The target is the sulfurtransferase complex subunit TusB from Gammaproteobacteria.

Target sequence: MSSFDTLHILNKSPEHPRAAQCLDLLSEGDALLLTENGVLLLSAGSLPAIGKVFALSPDVSARGVGNMVGNATLVGFGDMVSLSLQARRVISW

Starting antibody Fv sequence: VH: QVQLVQSGAEVKKPGASVKVSCKAFGYTFTDYYMHWVRQAPGQGLEWVGWIFPKNGITKYAQKFQGRVTMTRDTSISTAYMELSRLRSDDTAVYYCARGIGPDEPWHLGVWGQGTMVTVSS VL: DIQMTQSPSSVSASVGDRVTIACRASQDILIFLNWYQQRPGKAPQLLIYAADNLQSGVPSRFSGSGSGTDFTLTINSLQPEDFATYYCQQYFNNPMTFGGGTKLEIK

Computed backbone of the complex, before any changes:
Amino acid sequence: MSSFDTLHILNKSPEHPRAAQCLDLLSEGDALLLTENGVLLLSAGSLPAIGKVFALSPDVSARGVGNMVGNATLVGFGDMVSLSLQARRVISW
Amino acid sequence: QVQLVQSGAEVKKPGASVKVSCKAFGYTFTDYYMHWVRQAPGQGLEWVGWIFPKNGITKYAQKFQGRVTMTRDTSISTAYMELSRLRSDDTAVYYCARGIGPDEPWHLGVWGQGTMVTVSS
Amino acid sequence: DIQMTQSPSSVSASVGDRVTIACRASQDILIFLNWYQQRPGKAPQLLIYAADNLQSGVPSRFSGSGSGTDFTLTINSLQPEDFATYYCQQYFNNPMTFGGGTKLEIK
């Protein structure tokens, strides 16, 4: 049923302590979804080597970081719901 | 009524460039990603890239990087795709396409009628 | 790039038949798959998004299923207007890629 273990949803900017905690907890088989100020991680160059990274399209657009997406996948709000249903558990940071 | 209307067919020689236009009607042009997708005769579909009209940021498929330029003119709600250094295997119908919602960039629910570009010597 | 393999490449069927079309991804794409219909000489039209969500205005005889690498489009009780080419498309990784298409022909 689930395609991965934990979906980590991060809405904190890269310098926030919760962002570092999120990245430290990220494990093999997890996914990271960047929302709100969390999408600024794309431009900070600190994307994790482990797990699949997604970024919420409207938040990327609003902050002008679309050219920094790299290998992260832009997703819509509906995709965020679908990702949550595919994960065994969800952690919001 | 939401609609995308494209410029007419083009015939080009190898080495030339082509610029296809896509005029948007019935929605807020700057809020939606605009995609370009091509289809060679009798073949499947191939994604070329997208532009976000509000800020002009683009993403291109690596295959087209260096030969494609996507632009827009927000004052007339029109997107453009220019492909340079044309080869015979660039012969295709070129479609513009928009997502089903402003926050749904990959579900291409609105399509232009297509623009045939023929590259022949 | 993620390769999308459709099968069969063509199928002949009669009005009223039930048809299934398969799409296989070269890697796990979760549910990040769309289906399009293209009638001859027309632009593609979105049928199904995110594996199993029916696009507005699409008849309920169309349905999608699957996740991971294996996906299916099902058409129950074929109608004359359903004879077209069908494409799957992944949006899990850039570049977005399409399957080779399945042409559905009248028997």
């Amino acid at each position: 049923m689930s395609s991965f273990d934990t979906l980590h949803i991060l809405n904190k900017s890269p310098e926030h302590p919760r962002a570092a905690q999120c990245l430290d907890l990220l494990s093999e088989g997890d996914a990271l979804l960047l929302t709100e100020n969390g999408v600024l991680l794309l431009s900070a160059g600190s994307l994790p080597a482990i797990g699949k990274v997604f970024a919420l399209s409207p938040d990327v657009s609003a902050r002008g970081v679309g050219n920094m997406v790299g290998n992260a996948t832009l997703v819509g709000f509906g995709d965020m719901v679908s990702l949550s249903l595919q994960a065994r558990r969800v952690i919001s940071w | 009524q939401v609609q995308l209307v494209q410029s007419g067919a083009e015939v080009k020689k190898p080495g030339a460039s082509v610029k296809v236009s896509c005029k948007a009607f019935g929605y807020t042009f700057t809020d939606y990603y605009m995609h370009w997708v091509r289809q060679a005769p009798g073949q499947g579909l191939e994604w070329v890239g997208w532009i976000f009209p509000k800020n002009g940021i683009t993403k291109y498929a690596q295959k087209f990087q260096g030969r494609v330029t996507m632009t827009r003119d927000t004052s007339i709600s029109t997107a453009y795709m220019e492909l340079s250094r044309l080869r015979s295997d660039d012969t295709a119908v070129y479609y513009c396409a928009r997502g089903i919602g402003p926050d749904e960039p990959w579900h291409l629910g609105v399509w232009g009628q297509g623009t045939m570009v023929t590259v022949s010597s | 790039d993620i390769q999308m393999t459709q099968s069969p490449s063509s199928v002949s069927a009669s009005v009223g038949d039930r048809v299934t079309i398969a799409c296989r991804a070269s890697q796990d794409i979760l549910i990040f798959l769309n289906w399009y219909q293209q009638r001859p000489g027309k632009a593609p039209q979105l049928l199904i998004y995110a594996a199993d969500n029916l696009q507005s205005g699409v008849p309920s005889r169309f349905s999608g299923s699957g996740s991971g690498t294996d996906f299916t489009l099902t058409i129950n009780s074929l109608q004359p207007e359903d004879f077209a080419t069908y494409y799957c498309q992944q949006y899990f990784n850039n570049p977005m890629t399409f399957g080779g298409g399945t042409k559905l022909e009248i028997k």

All structures and binding outcomes here are computed predictions, and none has been measured by experiment.

## Design 1: L:L30S

The first replacement puts serine at L:L30, a CDR-L1 leucine that rests against target F4. (H: and L: mark the binder's heavy and light chains, target residues have no prefix, and each chain is numbered sequentially.) Per the model, binding moves neither up nor down. Serine keeps the F4 contact and adds a hydrogen bond to S3, while H:D103 gains a backbone hydrogen bond to G76. Leucine's bulk seems dispensable. The starting sequence remains the parent, the best design so far, on which the next replacement is made.

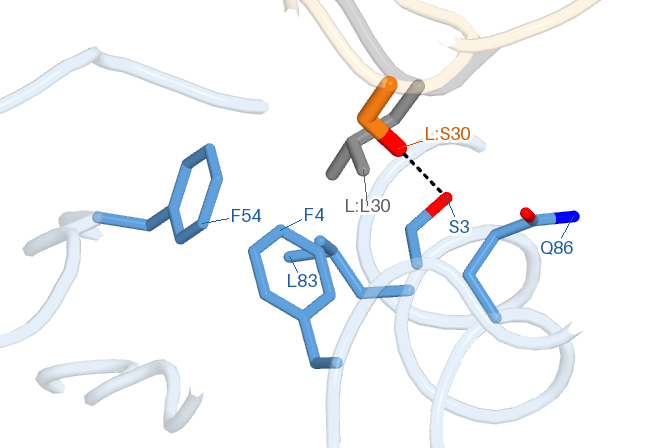
L:L30S near S3 and F4, with the old side chain in gray, the new one in orange and target residues in blue. Throughout, dashed lines are the polar contacts of just the one model drawn; some don't hold up in repeat predictions, and the text doesn't count them.

## Design 2: L:F32S

Serine replaces L:F32, whose CDR-L1 ring lies against F54, V75 and L83. In predicted binding, this variant greatly underperforms the parent. The model finds no reliable placement for the binder, so new contacts cannot be assigned. Serine is probably too small and polar to cover this hydrophobic patch.

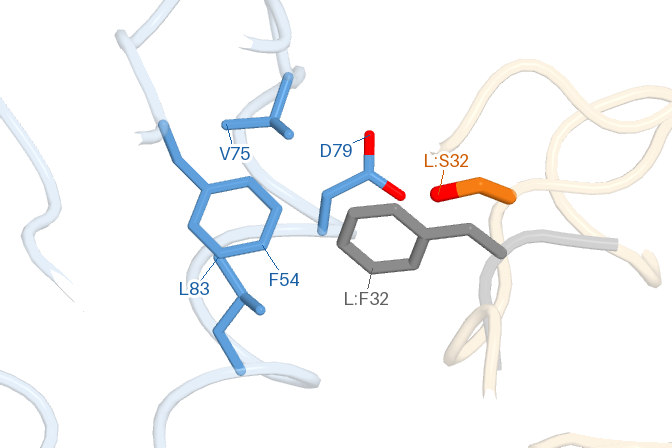
L:F32S with target F54, V75, D79 and L83.

## Design 3: H:I57G

H:I57 in CDR-H2 leans on the target loop at G66 and N67, and here becomes glycine. When this is modeled, the complex is destabilized. Its arrangement is uncertain, but removing the side chain plausibly costs nonpolar contact and makes CDR-H2 more flexible.

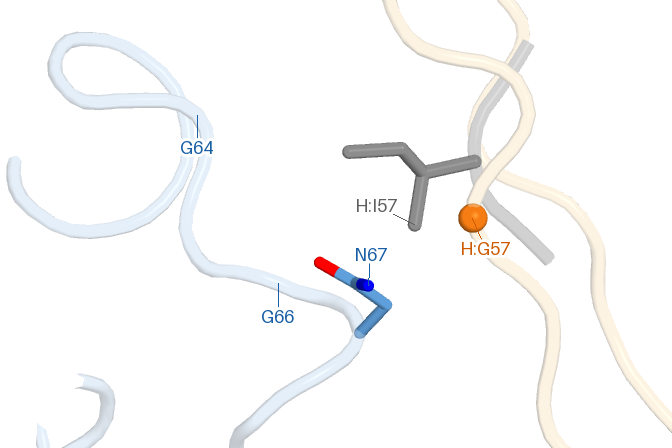
H:I57G beside target G64, G66 and N67.

## Design 4: H:Y33V

Valine takes the place of H:Y33 in CDR-H1, which hydrogen-bonds to S61 and contacts L74. Following this replacement, the binder is expected to hold the target far less tightly. No dependable structure of the complex emerges. A short, branched side chain presumably cannot span the space that the aromatic ring fills.

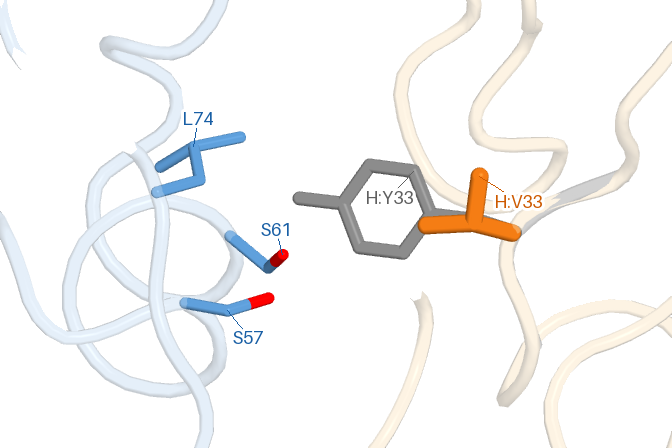
H:Y33V superimposed on the parent's pose, with target S57, S61 and L74.

## Design 5: H:E104Q

H:E104 in CDR-H3 accepts a hydrogen bond from the G78 backbone and sits close to D79, another negative charge. With glutamine in its place, the target is predicted to be engaged far worse than by the parent. Neutralizing the glutamate might have relieved repulsion, yet the binder can no longer be placed with confidence. The carboxylate may be the better partner for the backbone NH, although no new contacts are available to confirm this.

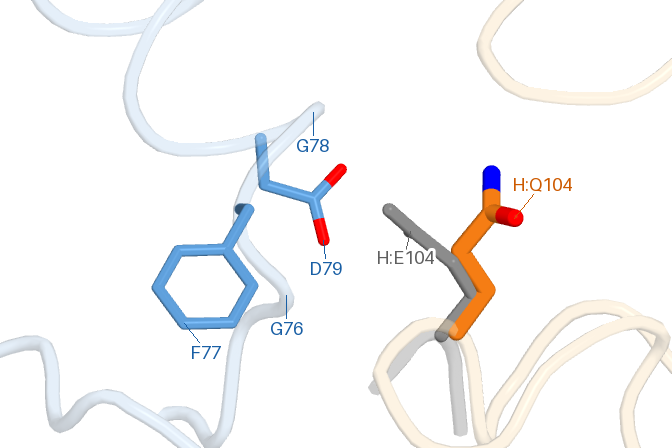
H:E104Q with target G76, F77, G78 and D79.

## Design 6: H:F52D

Aspartate replaces H:F52, a CDR-H2 phenylalanine lying against S61. The mutant should, by prediction, bind more avidly than the parent. H:D52 forms a hydrogen bond to S61, H:N55 gains one to the S61 backbone, and H:W106 settles against L74, although the L:F92 backbone loses its bond to K52. A small polar acceptor likely suits the serine hydroxyl better than a ring does. This design becomes the parent.

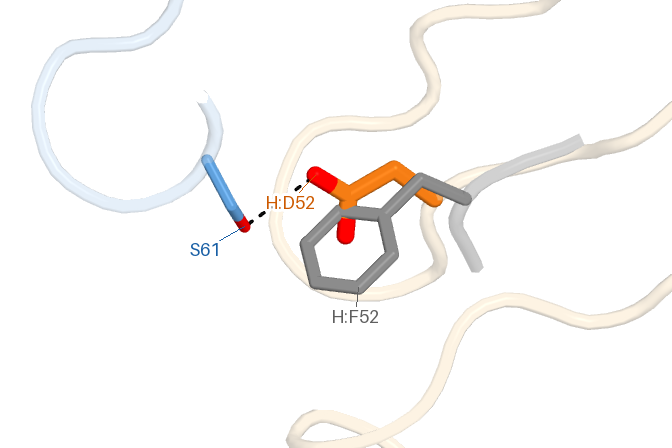
H:F52D next to target S61.

## Design 7: H:I57N

In the new parent, H:I57 contacts G64, G66 and N67. Asparagine offers a polar side chain of similar size. Per the model, binding moves downward. H:N57 hydrogen-bonds to the G64 backbone but stays packed only against N67. The new bond apparently does not repay the loss of nonpolar contact with the glycines, and isoleucine stays.

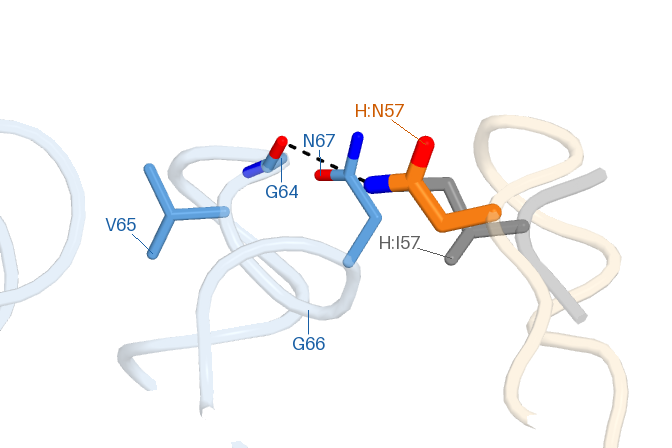
H:I57N along target G64, V65, G66 and N67.

## Design 8: L:I31F

L:I31 in CDR-L1, which touches S82 in the parent, becomes phenylalanine. In computed binding, the variant outperforms the parent by a wide margin. The ring extends across D79, S82, L83 and Q86, along one face of a target helix. Its broad surface probably covers parts of the helix that isoleucine cannot reach. H:F52D/L:I31F is now the parent.

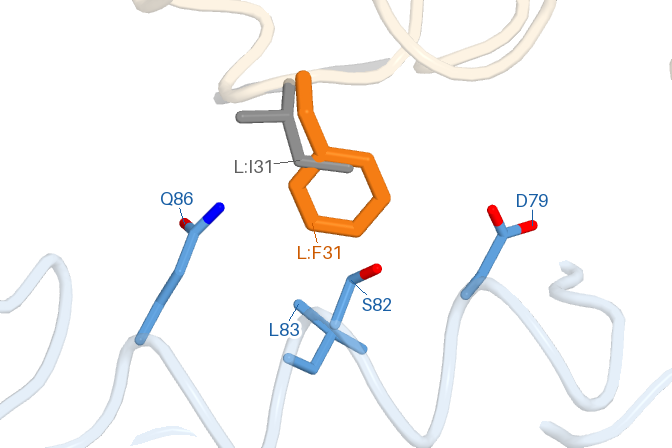
L:I31F with target D79, S82, L83 and Q86.

## Design 9: H:I57N with L:F31 present

Asparagine again replaces H:I57, which still lies against G64, G66 and N67. The modeled complex is destabilized. As before, a bond to the G64 backbone comes at the expense of packing on both glycines, and an added contact between H:Y33 and L74 does not compensate. The preference for isoleucine thus appears to hold with either residue at L:31.

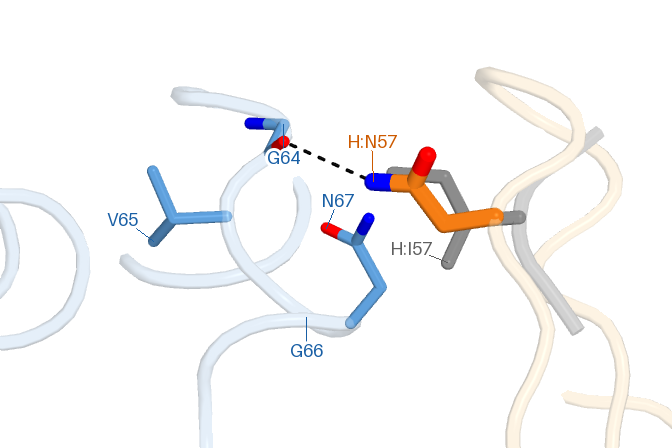
H:I57N with target residues G64 through N67.

## Design 10: H:D103F

H:D103 in CDR-H3 contacts P58 and F77, and its backbone hydrogen-bonds to that of F77. Following replacement by phenylalanine, the binder is expected to bind about as tightly as the parent. H:F103 lies against S57, P58 and S61, with its backbone bonded to S57, while H:Y33 and H:P105 gain contact with L74. One set of interactions seems to be traded for another of similar worth, and the parent is kept.

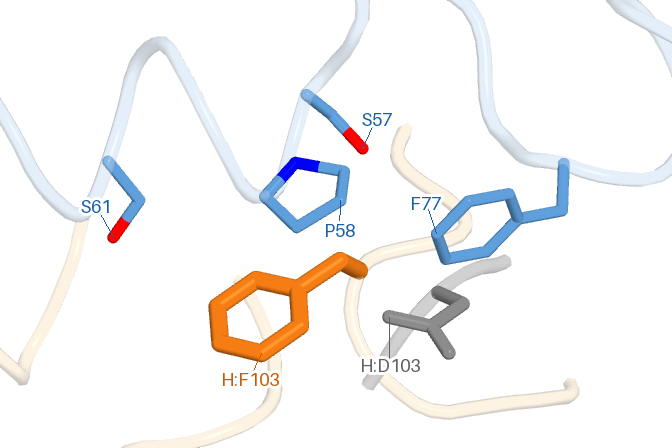
H:D103F among target S57, P58, S61 and F77.

## Design 11: L:F92D

Aspartate replaces L:F92 in CDR-L3, whose ring rests on K52 and F54 and whose backbone bonds to T73. With this replacement in place, predicted engagement is worse than the parent's. L:D92 keeps the backbone bond and forms a salt bridge with K52, but the ring's packing is gone, and L:F32 exchanges contact with L83 for D79. The ion pair, which must compete with water, probably yields less than the aromatic contact it displaces.

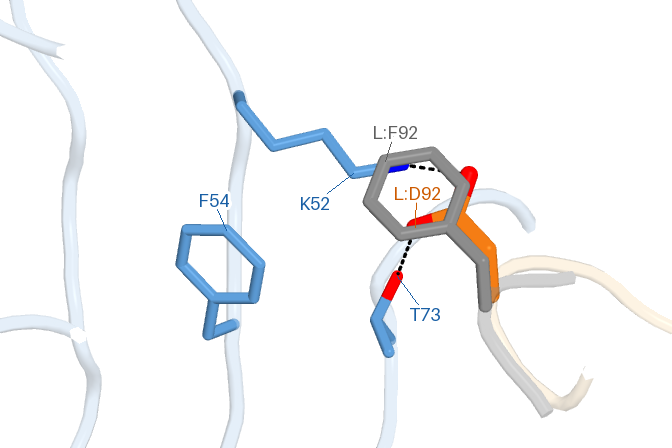
L:F92D with target K52, F54 and T73.

## Design 12: H:Y33W

In the current parent, H:Y33 only grazes S57, V60, S61 and L74. The tryptophan mutant is predicted to bind much as the parent does. The indole sits more closely against S61 and L74, while H:D103 loses contact with P58. Taken with the valine result, this suggests that the position needs a large aromatic side chain but tolerates different rings. Tyrosine is retained.

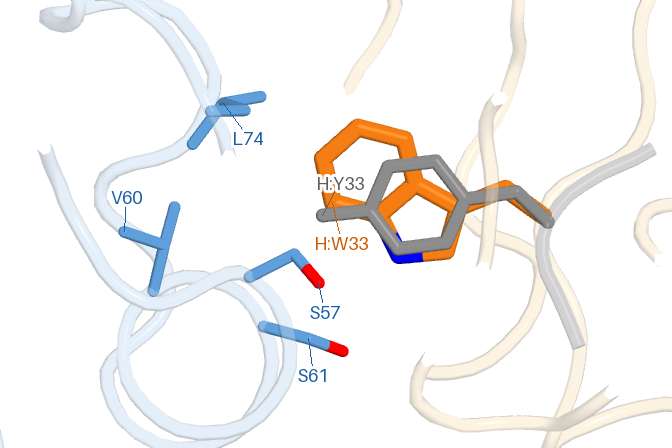
H:Y33W near target S57, V60, S61 and L74.

## Design 13: L:F32Y

This replacement adds a hydroxyl to L:F32, which contacts F54, T73, V75 and L83. Per the model, binding moves sharply downward. Tyrosine keeps F54, T73 and V75 but loses L83. Elsewhere, the hydrogen bonds from H:D103 to F77 and from H:E104 to G78 disappear, as does the contact of L:F31 with D79. The hydrophobic site may have no room for a polar tip, forcing a shift that spreads to CDR-H3.

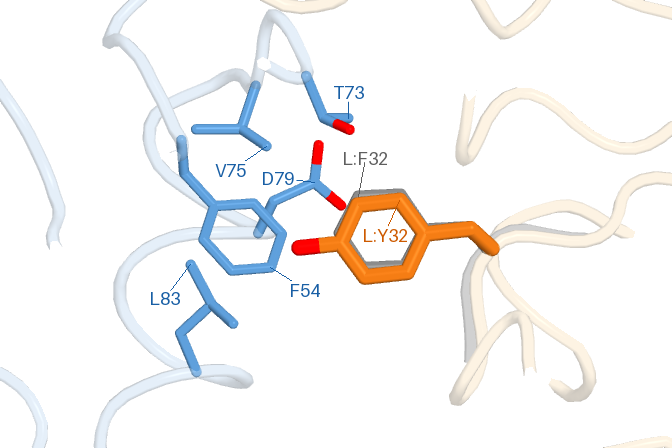
L:F32Y with target F54, T73, V75, D79 and L83.

## Design 14: L:F31Y

The neighboring ring, L:F31, lies along D79, S82, L83 and Q86 and now receives the same hydroxyl. The variant's predicted binding parallels the parent's. Tyrosine preserves the helix contacts and hydrogen-bonds to D79. However, L:Y91 loses its own bond to D79, H:E104 loses its bond to G78, and the contacts of H:D103 rearrange. Gains and losses appear to cancel, and phenylalanine stays.

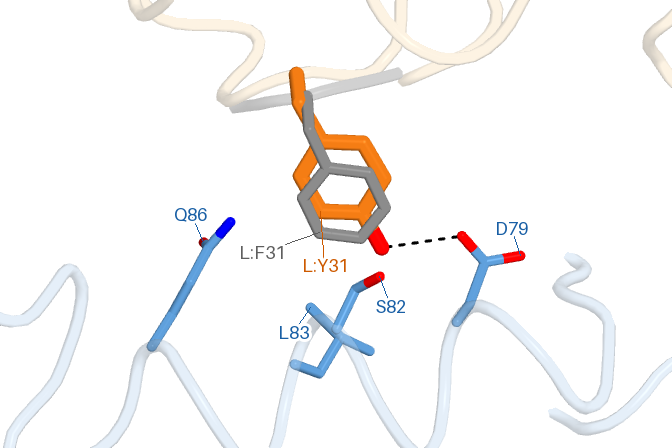
L:F31Y beside target D79, S82, L83 and Q86.

## Design 15: H:P105F

Phenylalanine replaces H:P105 in CDR-H3, which makes only glancing contact with S57 and G76. When this is modeled, the complex is stabilized. The ring reaches S57 and L74, and H:Y33 now presses on S57 and bonds to the backbone at S57 and S61. Contacts of H:D103 with P58, H:W106 with L74 and L:F32 with T73 are lost. Filling a loosely packed space likely outweighs these losses, and the replacement is carried into the parent.

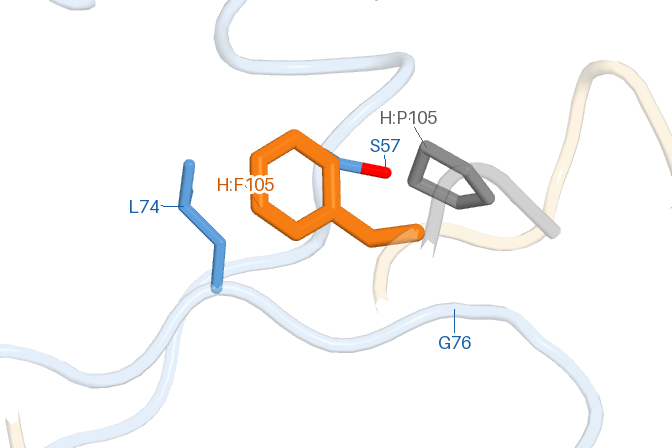
H:P105F with target S57, L74 and G76.

## Design 16: L:Y91H

L:Y91 in CDR-L3 both rests against D79 and hydrogen-bonds to it. Following replacement by histidine, the binder is expected to bind far less tightly. H:D79 interactions aside, the new ring merely brushes T73 and D79; L:F92 also loses contact with F4, while L:F32 gains contact with D79. Histidine is probably too short to reach the carboxylate as tyrosine does, and the parent stands.

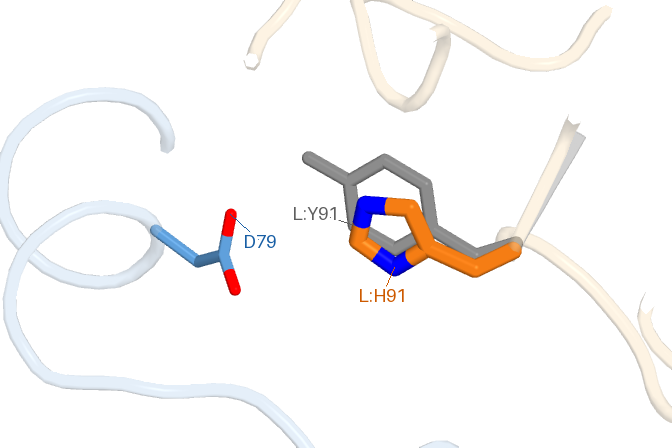
L:Y91H next to target D79.

## What the predictions favor

The best design overall is H:F52D/H:P105F/L:I31F, which is predicted to bind far better than the starting Fv.

Its sequence: VH: QVQLVQSGAEVKKPGASVKVSCKAFGYTFTDYYMHWVRQAPGQGLEWVGWIDPKNGITKYAQKFQGRVTMTRDTSISTAYMELSRLRSDDTAVYYCARGIGPDEFWHLGVWGQGTMVTVSS VL: DIQMTQSPSSVSASVGDRVTIACRASQDILFFLNWYQQRPGKAPQLLIYAADNLQSGVPSRFSGSGSGTDFTLTINSLQPEDFATYYCQQYFNNPMTFGGGTKLEIK

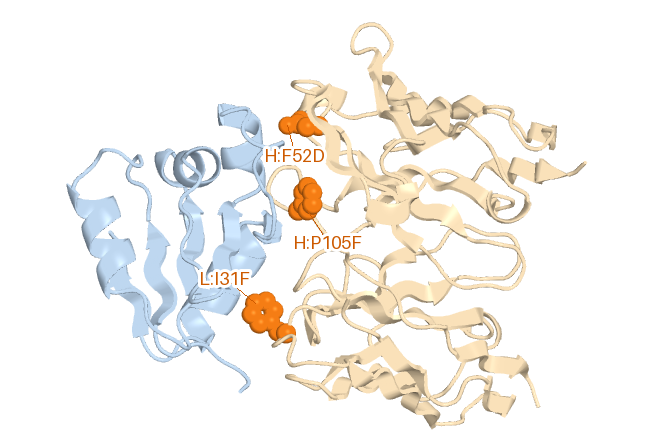
The whole complex, with TusB in pale blue, the binder in pale orange and the side chains changed by H:F52D/H:P105F/L:I31F as orange spheres.

Against TusB, the predictions favor aromatic side chains across much of the interface. L:32 calls for phenylalanine against F54 and L83, and L:31 takes phenylalanine or tyrosine along the helix bearing S82 and Q86. Phenylalanine also suits L:92 beside K52 and H:105 against S57 and L74, while H:33 accepts tyrosine or tryptophan. The glycine-rich loop from G64 to N67 prefers nonpolar isoleucine at H:57.

The favored polar contacts are specific: aspartate at H:52 for S61, glutamate at H:104 for the G78 backbone, and tyrosine at L:91 for D79. L:30 and H:103 seem more permissive, though only one alternative is tried at each.

The modeled outcomes argue against shrinking the rings at L:32, H:33 or L:91, adding a hydroxyl at L:32, or neutralizing H:E104 merely because D79 is near. They also disfavor giving up nonpolar packing at H:57 or L:92 in exchange for a hydrogen bond or salt bridge.